# Design review: an antibody Fv against a Microbacteriaceae excisionase

The starting design is an antibody Fv that the model cannot place reliably on its target, an excisionase from Microbacteriaceae (possibly a single domain of it). All structures and outcomes here are predictions, untested by experiment.

Target: MTSLHNSQTPTRTWLRYAEAASYLGTSERQLRRLVADKKIGHTKLGLHTLFSPDQLDAYIEARTFTPEQQS

Starting design: VH: QVQLVQSGSELKKPGASVKVSCKASGYTFTESRMNWVRQAPGQGLEWMGWILPSSGRTTYAQGFTGRFVFSLDTSVSTAYLQISSLKAEDTAVYYCARTQYHLDDSGNPYPFLEVWGQGTTVTVSS VL: DIQMTQSPSTLSASVGDRVTITCRASQSIYSRLAWYQQKPGKAPKLLIYKASTLASGVPSRFSGSGSGTEFTLTISSLQPDDFATYYCQQTLSNPSTFGQGTKLEIK

A model of the two together, with the target as the first chain:
Amino acid sequence: MTSLHNSQTPTRTWLRYAEAASYLGTSERQLRRLVADKKIGHTKLGLHTLFSPDQLDAYIEARTFTPEQQS
Amino acid sequence: QVQLVQSGSELKKPGASVKVSCKASGYTFTESRMNWVRQAPGQGLEWMGWILPSSGRTTYAQGFTGRFVFSLDTSVSTAYLQISSLKAEDTAVYYCARTQYHLDDSGNPYPFLEVWGQGTTVTVSS
Amino acid sequence: DIQMTQSPSTLSASVGDRVTITCRASQSIYSRLAWYQQKPGKAPKLLIYKASTLASGVPSRFSGSGSGTEFTLTISSLQPDDFATYYCQQTLSNPSTFGQGTKLEIK
Repeated sequence: MTSLHNSQTPTRTWLRYAEAASYLGTSERQLRRLVADKKIGHTKLGLHTLFSPDQLDAYIEARTFTPEQQS
Repeated sequence: QVQLVQSGSELKKPGASVKVSCKASGYTFTESRMNWVRQAPGQGLEWMGWILPSSGRTTYAQGFTGRFVFSLDTSVSTAYLQISSLKAEDTAVYYCARTQYHLDDSGNPYPFLEVWGQGTTVTVSS
Repeated sequence: DIQMTQSPSTLSASVGDRVTITCRASQSIYSRLAWYQQKPGKAPKLLIYKASTLASGVPSRFSGSGSGTEFTLTISSLQPDDFATYYCQQTLSNPSTFGQGTKLEIK
């Protein structure tokens, strides 16, 4: 999987179902279910469904209840 | 296979700076958070924080919000840890480690650190 | 911050022994716990994630249990390769935290 093009600065990487499922440690079937149920952020580009790491991280954070943080 | 290769050991004097590199291969560098973990001699593991290569966003643990800077160069799939104004107490082995997730049947995420660099020893002495 | 406390700090055992290492969290981490093995001069190696799921390539004599605040790592029949330091890590919230380690020594 190759998505890198930005030298010295971060760039947005788009993942397809296979890569996004791998990122989450799940199957494509489960990920397609999450998309169909509108439980995970994604981006439509024509006929393609794409995910950024930020969208996948937002899912992860929303499903990981973090106890109240104290400074 | 997924691999993290770190730069070699460093011997520094107090007040100097050091930049440790961590080169990733076997996966798309921008798809995973890179963690930094410190281990002082004879001590346990201490999580320093992470950087997200896709955006450059960082999180630092409380004790690492000053002289420690995470950075990256996506063109060579490399993460960096820079430590400025080195002190003797910075003497340690520094590891990079990539975050992996597992999603259970209910969609709950479980993070862990499966792939680690070999470690870089930084020694600060007068 | 979530504090992780391991016990014992040092454990002496013989080949063939069954050993148990305990990790306690200062608040519930559900099952967001990983176990690592570290030998001198080497990087930590993942043993267990999600409290009880064995990582790929890890011998079946290793097992993990627990949820909430109390977790155990068990080695059912200690082998010479198992003498190392063991760490637990909570992965629920930032900052992620490790236990202080348990050094498993040959008796």

Binder residues are labelled heavy or light, and numbering runs sequentially along each chain, with no antibody scheme. Each candidate is built on and compared with the baseline, the best design so far.

## 1. Heavy Tyr101→His, Leu103→Arg and Pro109→Asn

These three CDR-H3 substitutions score below the starting design. They make the loop more polar, but neither design has a dependable pose, so contacts cannot explain the decline.

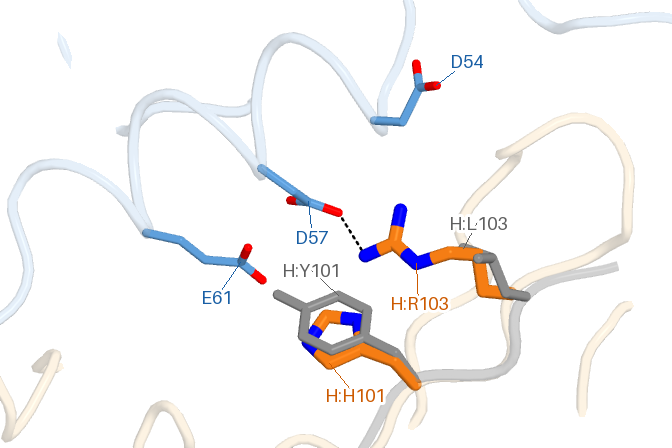
Heavy Leu103→Arg and Tyr101→His near target Asp54, Asp57 and Glu61, with the old binder laid onto the new pose (old side chains gray, new ones orange, target blue). These views use one predicted model apiece and draw its polar contacts as dashes; some don't hold up in repeat predictions, and the text doesn't count them.

## 2. Heavy Glu31→Asp, Tyr101→Ser, Gly107→Met and Pro109→Tyr

The calculation disfavors this candidate, and the starting design remains the baseline. CDR-H1 keeps its negative charge, while CDR-H3 loses one large side chain and gains two. The placement is still too uncertain to support a structural explanation.

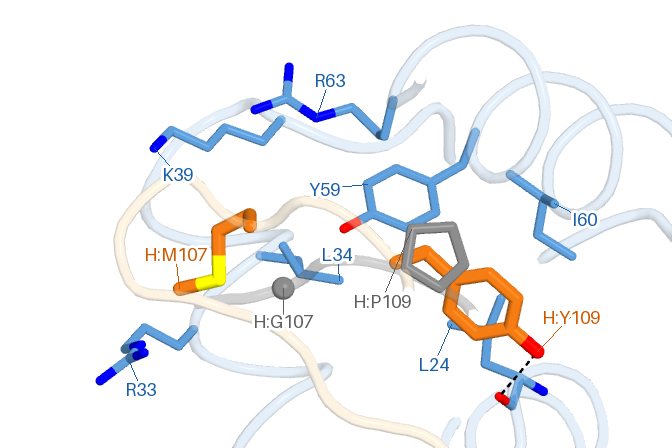
Heavy Gly107→Met and Pro109→Tyr with target Leu24, Leu34, Tyr59, Ile60 and Arg63.

## 3. Heavy Glu31→Ile, Leu52→Phe and Glu114→Asp

Predicted binding is greatly improved, and the Fv now takes a defined pose. Heavy Ile31 rests against target Leu15, Tyr23 and Pro53, and its backbone hydrogen-bonds to that tyrosine. Heavy Phe52, in CDR-H2, lies against target Pro53 and Asp57. Heavy Asp114 makes no lasting contact.

A nonpolar patch plausibly suits isoleucine better than glutamate, whose charge is costly to bury, although no substitution is tested alone. All three carry forward as the new baseline.

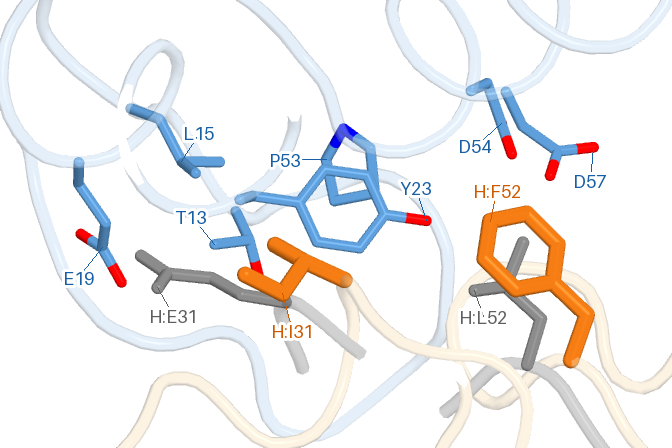
Heavy Glu31→Ile and Leu52→Phe with target Leu15, Tyr23, Pro53 and Asp57.

## 4. Heavy Ser32→Tyr, light Ser28→Lys and light Leu92→Tyr

This set scores above the baseline and replaces it. In CDR-H1, heavy Tyr32 packs against target Tyr23, which serine only grazes. In CDR-L3, light Tyr92 takes over leucine's contact with target Phe65, while light position 28 stays off the interface. Heavy Gln100 also gains hydrogen bonds to the backbone of target Ser22 and Tyr23. Pairing aromatic rings with the target's own may bury more surface, but the credit cannot be divided.

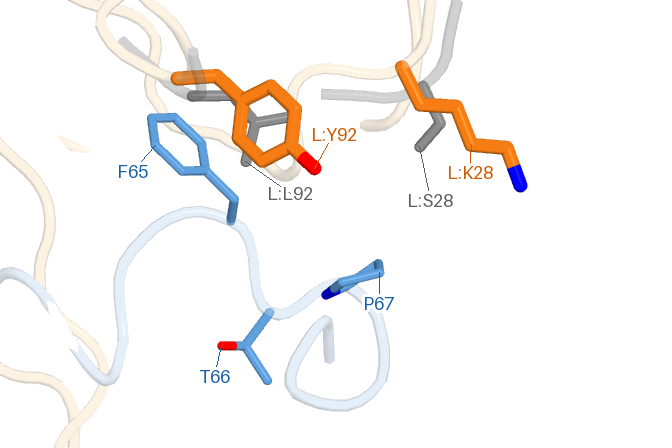
Light Leu92→Tyr and Ser28→Lys with target Phe65, Thr66 and Pro67.

## 5. Heavy Tyr101→Arg, Gly107→Glu and Tyr110→Trp

Together these are expected to reduce affinity. Heavy Tyr101 covers target Tyr23, Leu24 and Ile60 and shares a backbone hydrogen bond with target Gly25; arginine merely brushes that glycine. Heavy Glu107 meets target Gln30, and its backbone bond moves from target Tyr59 to Arg63. Heavy position 110 stays clear of the target.

The pose shifts, gaining contacts at target Thr64 and Phe65 but losing CDR-H1 contacts with target Thr13, Leu15 and Pro53. Removing an aromatic ring from a hydrophobic surface probably contributes to the decline.

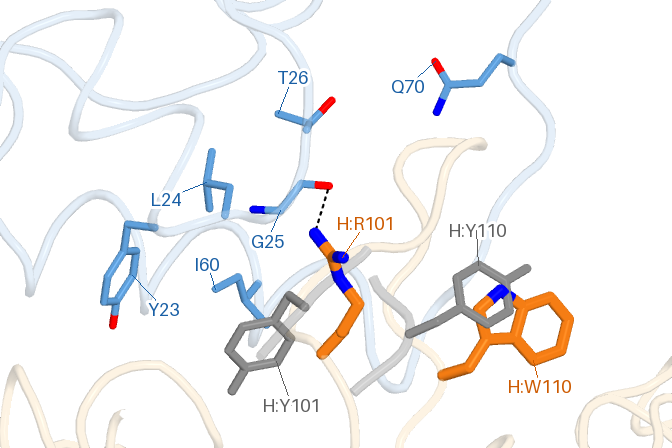
Heavy Tyr101→Arg and Tyr110→Trp with target Tyr23, Leu24, Gly25 and Ile60.

## 6. Heavy Gly56→Val, Gln100→Ile and Ser106→Gly, with light Tyr92→Phe

By the model, this candidate is far less likely to bind. Heavy Ile100 cannot make glutamine's hydrogen bonds to the backbone of target Ser22 and Tyr23. Heavy Val56 and Gly106 make only glancing contacts, and light Phe92 stays against target Phe65. New packing appears at target Thr13 and Pro67, so the contacts poorly explain so large a drop. Removing one glycine and adding another could also change the shapes the loops prefer.

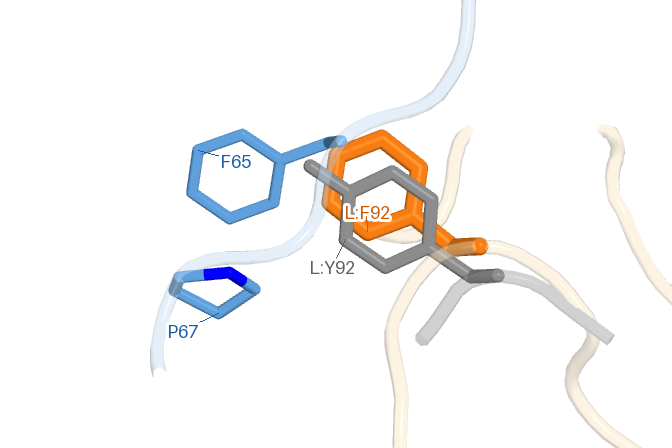
Light Tyr92→Phe with target Phe65 and Pro67.

## 7. Heavy Gly107→Ser and Tyr110→Phe, with light Tyr92→His

Predicted binding is reduced. Heavy Ser107 hydrogen-bonds to target Gln30, but glycine's backbone bond to target Tyr59 disappears, as does the one from heavy Asp104 to target Gln30. Light His92 gives up target Phe65 and only skims Thr64 beside it. Heavy position 110 remains unengaged. Either the altered CDR-H3 bonding or the smaller, more polar ring in CDR-L3 could be responsible.

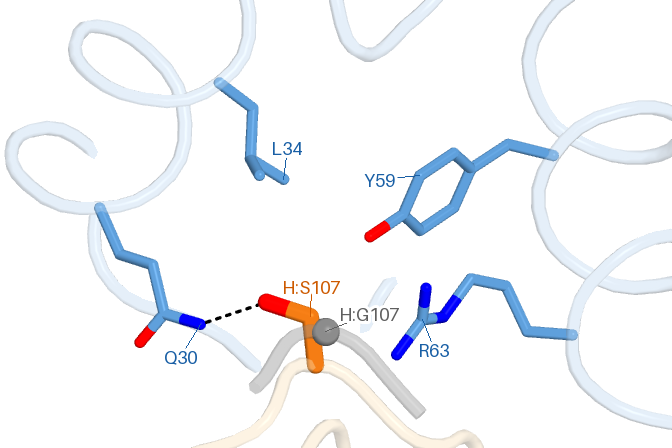
Heavy Gly107→Ser with target Gln30, Leu34, Tyr59 and Arg63.

## 8. Heavy Arg57→Asp, Leu103→Glu and Gly107→Tyr

This combination scores far below the baseline and has no reliable pose. In the baseline, heavy Arg57 of CDR-H2 forms salt bridges with target Asp57 and Glu61, which aspartate would likely repel. Heavy Leu103 nestles among target Leu24, Thr26 and Tyr59, presumably a poor place for a charge. Tyrosine may also disturb the backbone bond from heavy Gly107 to target Tyr59.

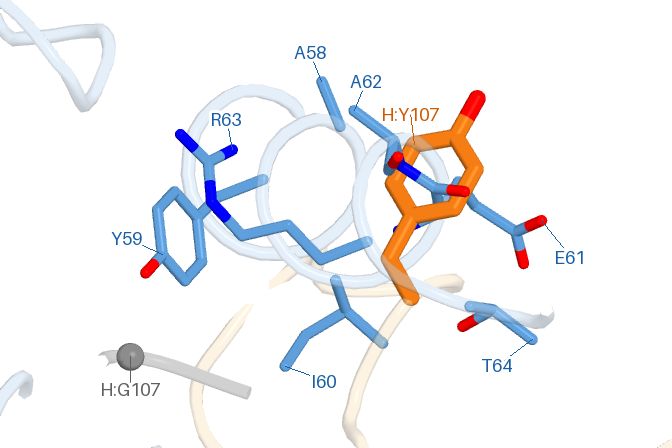
Heavy Gly107→Tyr, with the variant laid onto the earlier pose, beside target Tyr59, Ile60 and Arg63.

## 9. Heavy Ile31→Phe and Ser106→Phe, with light Ser93→Ile

The larger side chains are disfavored by the calculation. Heavy Phe31 keeps isoleucine's partners and adds target Thr13, Trp14, Phe51 and Ser52. Heavy Phe106 trades a faint touch on target Gln30 for a backbone bond to target Arg63, and light position 93 stays on target Phe65. Heavy Gln100 loses its bond to target Tyr23. The contacts do not clearly explain the result, but they show that touching more of the target need not mean fitting it better.

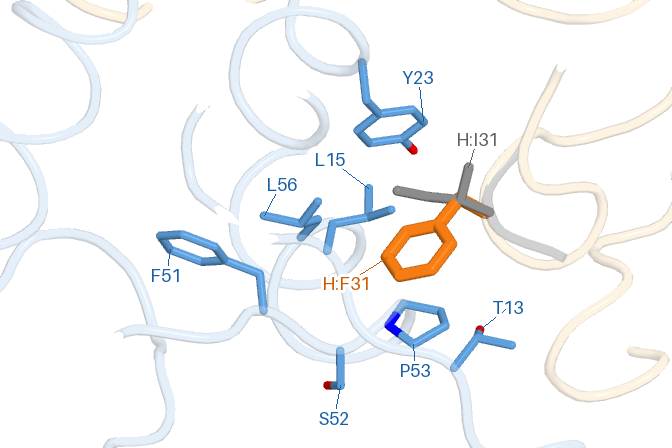
Heavy Ile31→Phe with target Thr13, Leu15, Tyr23, Phe51 and Pro53.

## 10. Heavy Thr28→Asp, Tyr32→Met, Phe52→Tyr and Pro109→Gln

Expected affinity falls sharply, and the model no longer settles on a pose. All four positions touch the target in the baseline. Heavy Thr28 hydrogen-bonds to target Glu19, which aspartate could repel. Heavy Tyr32 meets target Tyr23, heavy Phe52 meets target Pro53 and Asp57, and heavy Pro109 leans on target Ile60 and Arg63. Losing proline may also loosen CDR-H3, but the causes cannot be separated.

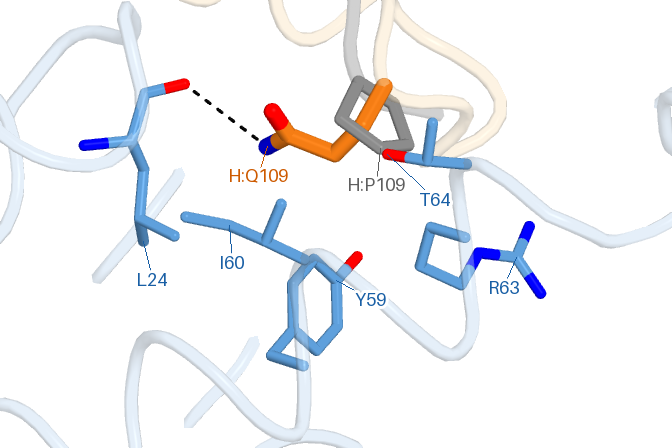
Heavy Pro109→Gln with target Leu24, Tyr59, Ile60 and Arg63.

## 11. Heavy Ile31→Thr and Pro53→Ala, with light Tyr30→Arg

Predicted binding is essentially unchanged, so the baseline stays. Heavy Thr31, branched like isoleucine, keeps target Leu15, Tyr23 and Pro53 but not Leu56. Heavy position 53 has no steady contact either way, and light Arg30 exchanges packing on target Pro67 for a slight touch on target Glu68. Heavy Arg33 and Arg57 lose their salt bridges to target Asp57, and heavy Phe52 leaves target Pro53. Why these losses cost so little is unclear.

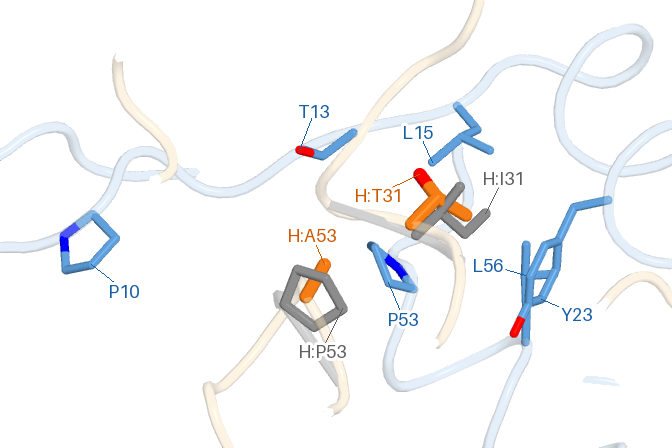
Heavy Ile31→Thr and Pro53→Ala with target Leu15, Tyr23, Pro53 and Leu56.

## 12. Heavy Ser55→Tyr and Leu103→Phe, with light Tyr92→Arg

The calculation strongly disfavors this candidate and cannot place it with confidence. Besides packing its side chain, heavy Leu103 in the baseline pairs its backbone with that of target Leu24 and Gly25, and a bulkier ring might pry these bonds apart. Light Arg92 removes an aromatic partner of target Phe65, while heavy Ser55 has no stable contact to lose.

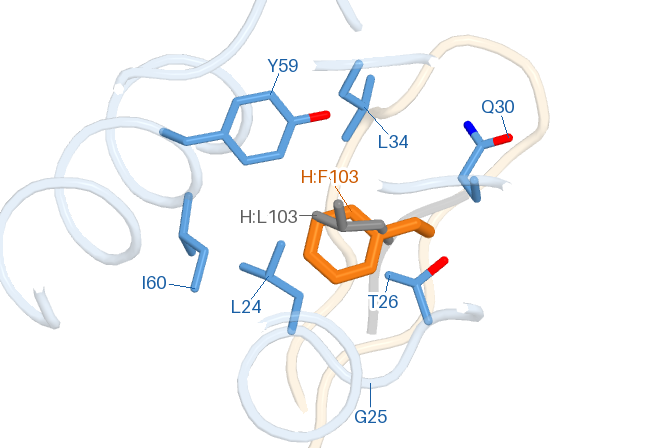
Heavy Leu103→Phe with target Leu24, Gly25, Thr26 and Tyr59.

## 13. Light Tyr30→Ser, Ser31→Leu, Arg32→Tyr and Tyr92→Phe

These substitutions score about level with the baseline and are not kept. In CDR-L1, light Ser30 loses target Pro67, and light position 31 remains out of contact. Light Tyr32 replaces a marginal contact at target Arg63 with packing on target Phe65, which light Phe92 also holds. Gains and losses may cancel. Heavy Gln100 loses its bonds to the target backbone, suggesting that their loss alone does not explain candidate 6.

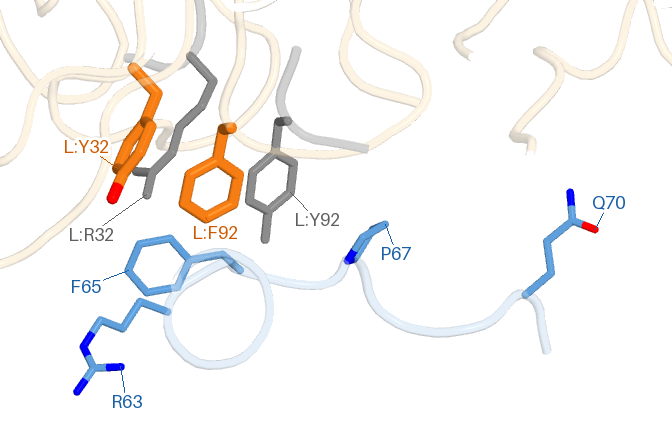
Light Tyr92→Phe and Arg32→Tyr with target Arg63, Phe65 and Pro67.

## 14. Heavy Ser55→Lys and Pro109→Arg, with light Arg32→Lys

Binding becomes much less likely in the model, and the pose is unresolved. In the baseline, heavy Ser55 is off the interface and light Arg32 hardly reaches target Arg63. Suspicion therefore falls on heavy Pro109→Arg, which swaps a rigid ring against target Ile60 for a flexible positive side chain near target Arg63, though nothing isolates it.

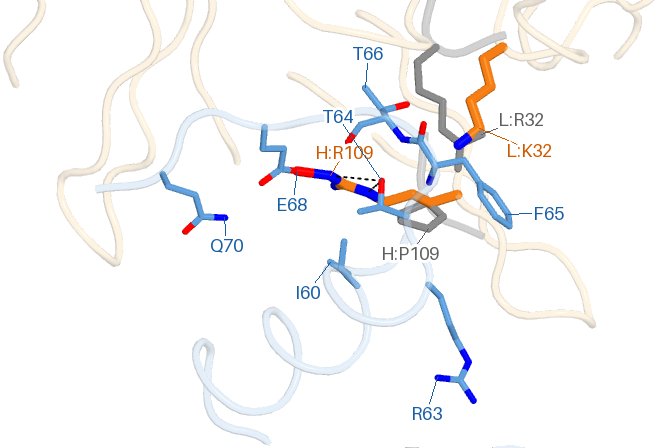
Heavy Pro109→Arg and light Arg32→Lys with target Ile60, Arg63 and Phe65.

## 15. Heavy Ser106→Asp, with light Tyr92→Phe, Asn94→Arg and Pro95→Thr

This set is expected to enhance affinity and becomes the baseline. Where asparagine only grazes target Phe65, light Arg94 makes a backbone-to-backbone hydrogen bond with it and a salt bridge with target Glu61. Light Phe92 keeps its packing on target Phe65 and adds a backbone bond too. Heavy Asp106, like serine, scarcely meets target Gln30, and light position 95 stays clear.

Heavy Phe52 gains target Asp54, while heavy Gln100 loses its bonds. The new CDR-L3 backbone pairing and charge match are the likeliest source of the gain, although the four substitutions act together.

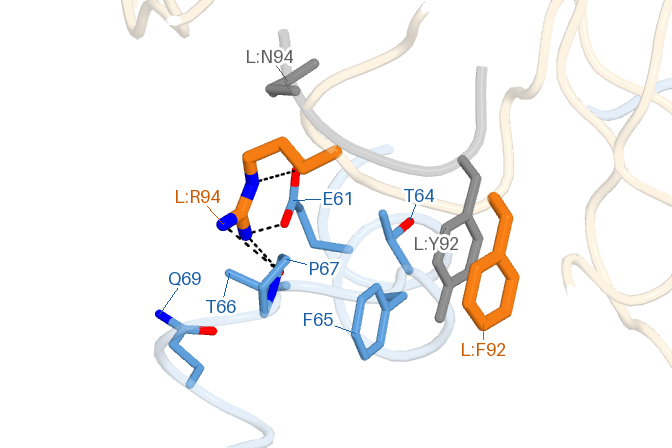
Light Asn94→Arg and Tyr92→Phe with target Glu61, Thr64 and Phe65.

## The resulting design and what the target wants

Candidate 15 is the best overall, scoring far above the start with a confidently predicted interface. It combines the substitutions of candidates 3, 4 and 15.

Final design: VH: QVQLVQSGSELKKPGASVKVSCKASGYTFTIYRMNWVRQAPGQGLEWMGWIFPSSGRTTYAQGFTGRFVFSLDTSVSTAYLQISSLKAEDTAVYYCARTQYHLDDDGNPYPFLDVWGQGTTVTVSS VL: DIQMTQSPSTLSASVGDRVTITCRASQKIYSRLAWYQQKPGKAPKLLIYKASTLASGVPSRFSGSGSGTEFTLTISSLQPDDFATYYCQQTFSRTSTFGQGTKLEIK

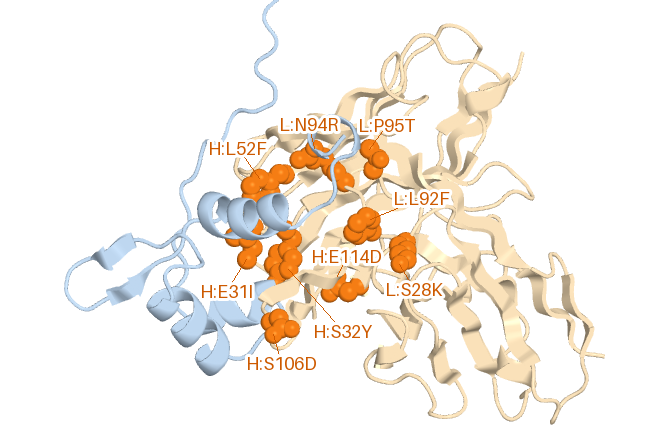
The final complex, with the target pale blue, the binder pale orange and side chains that differ from the start as orange spheres.

The predictions favor nonpolar packing from all three heavy-chain loops. Heavy position 31 suits a branched, uncharged residue on target Leu15, Tyr23 and Pro53: isoleucine, with threonine tolerated. Aromatic rings suit heavy 32 on target Tyr23, heavy 52 on target Pro53, and heavy 101 on target Tyr23, Leu24 and Ile60. Heavy Leu103 and Pro109 add compact packing, while the CDR-H3 backbone bonds to target Leu24, Gly25, Gln30 and Tyr59.

Around this core, the model favors arginines at heavy 33, heavy 57 and light 94, facing the acidic patch of target Asp57 and Glu61. Small hydroxyl-bearing residues at heavy 28, 30 and 54 hydrogen-bond to target Glu19, Thr13 and Asp54, respectively. Target Phe65 is best served by phenylalanine or tyrosine at light 92, together with CDR-L3 backbone pairing.

The predictions argue against acids facing the target's acids, charges on its nonpolar patches, and extra bulk at heavy 31, 103 or 107. Every candidate replacing heavy Tyr101, Leu103, Gly107 or Pro109 scores lower, always alongside other substitutions, so keeping those four is the cautious choice.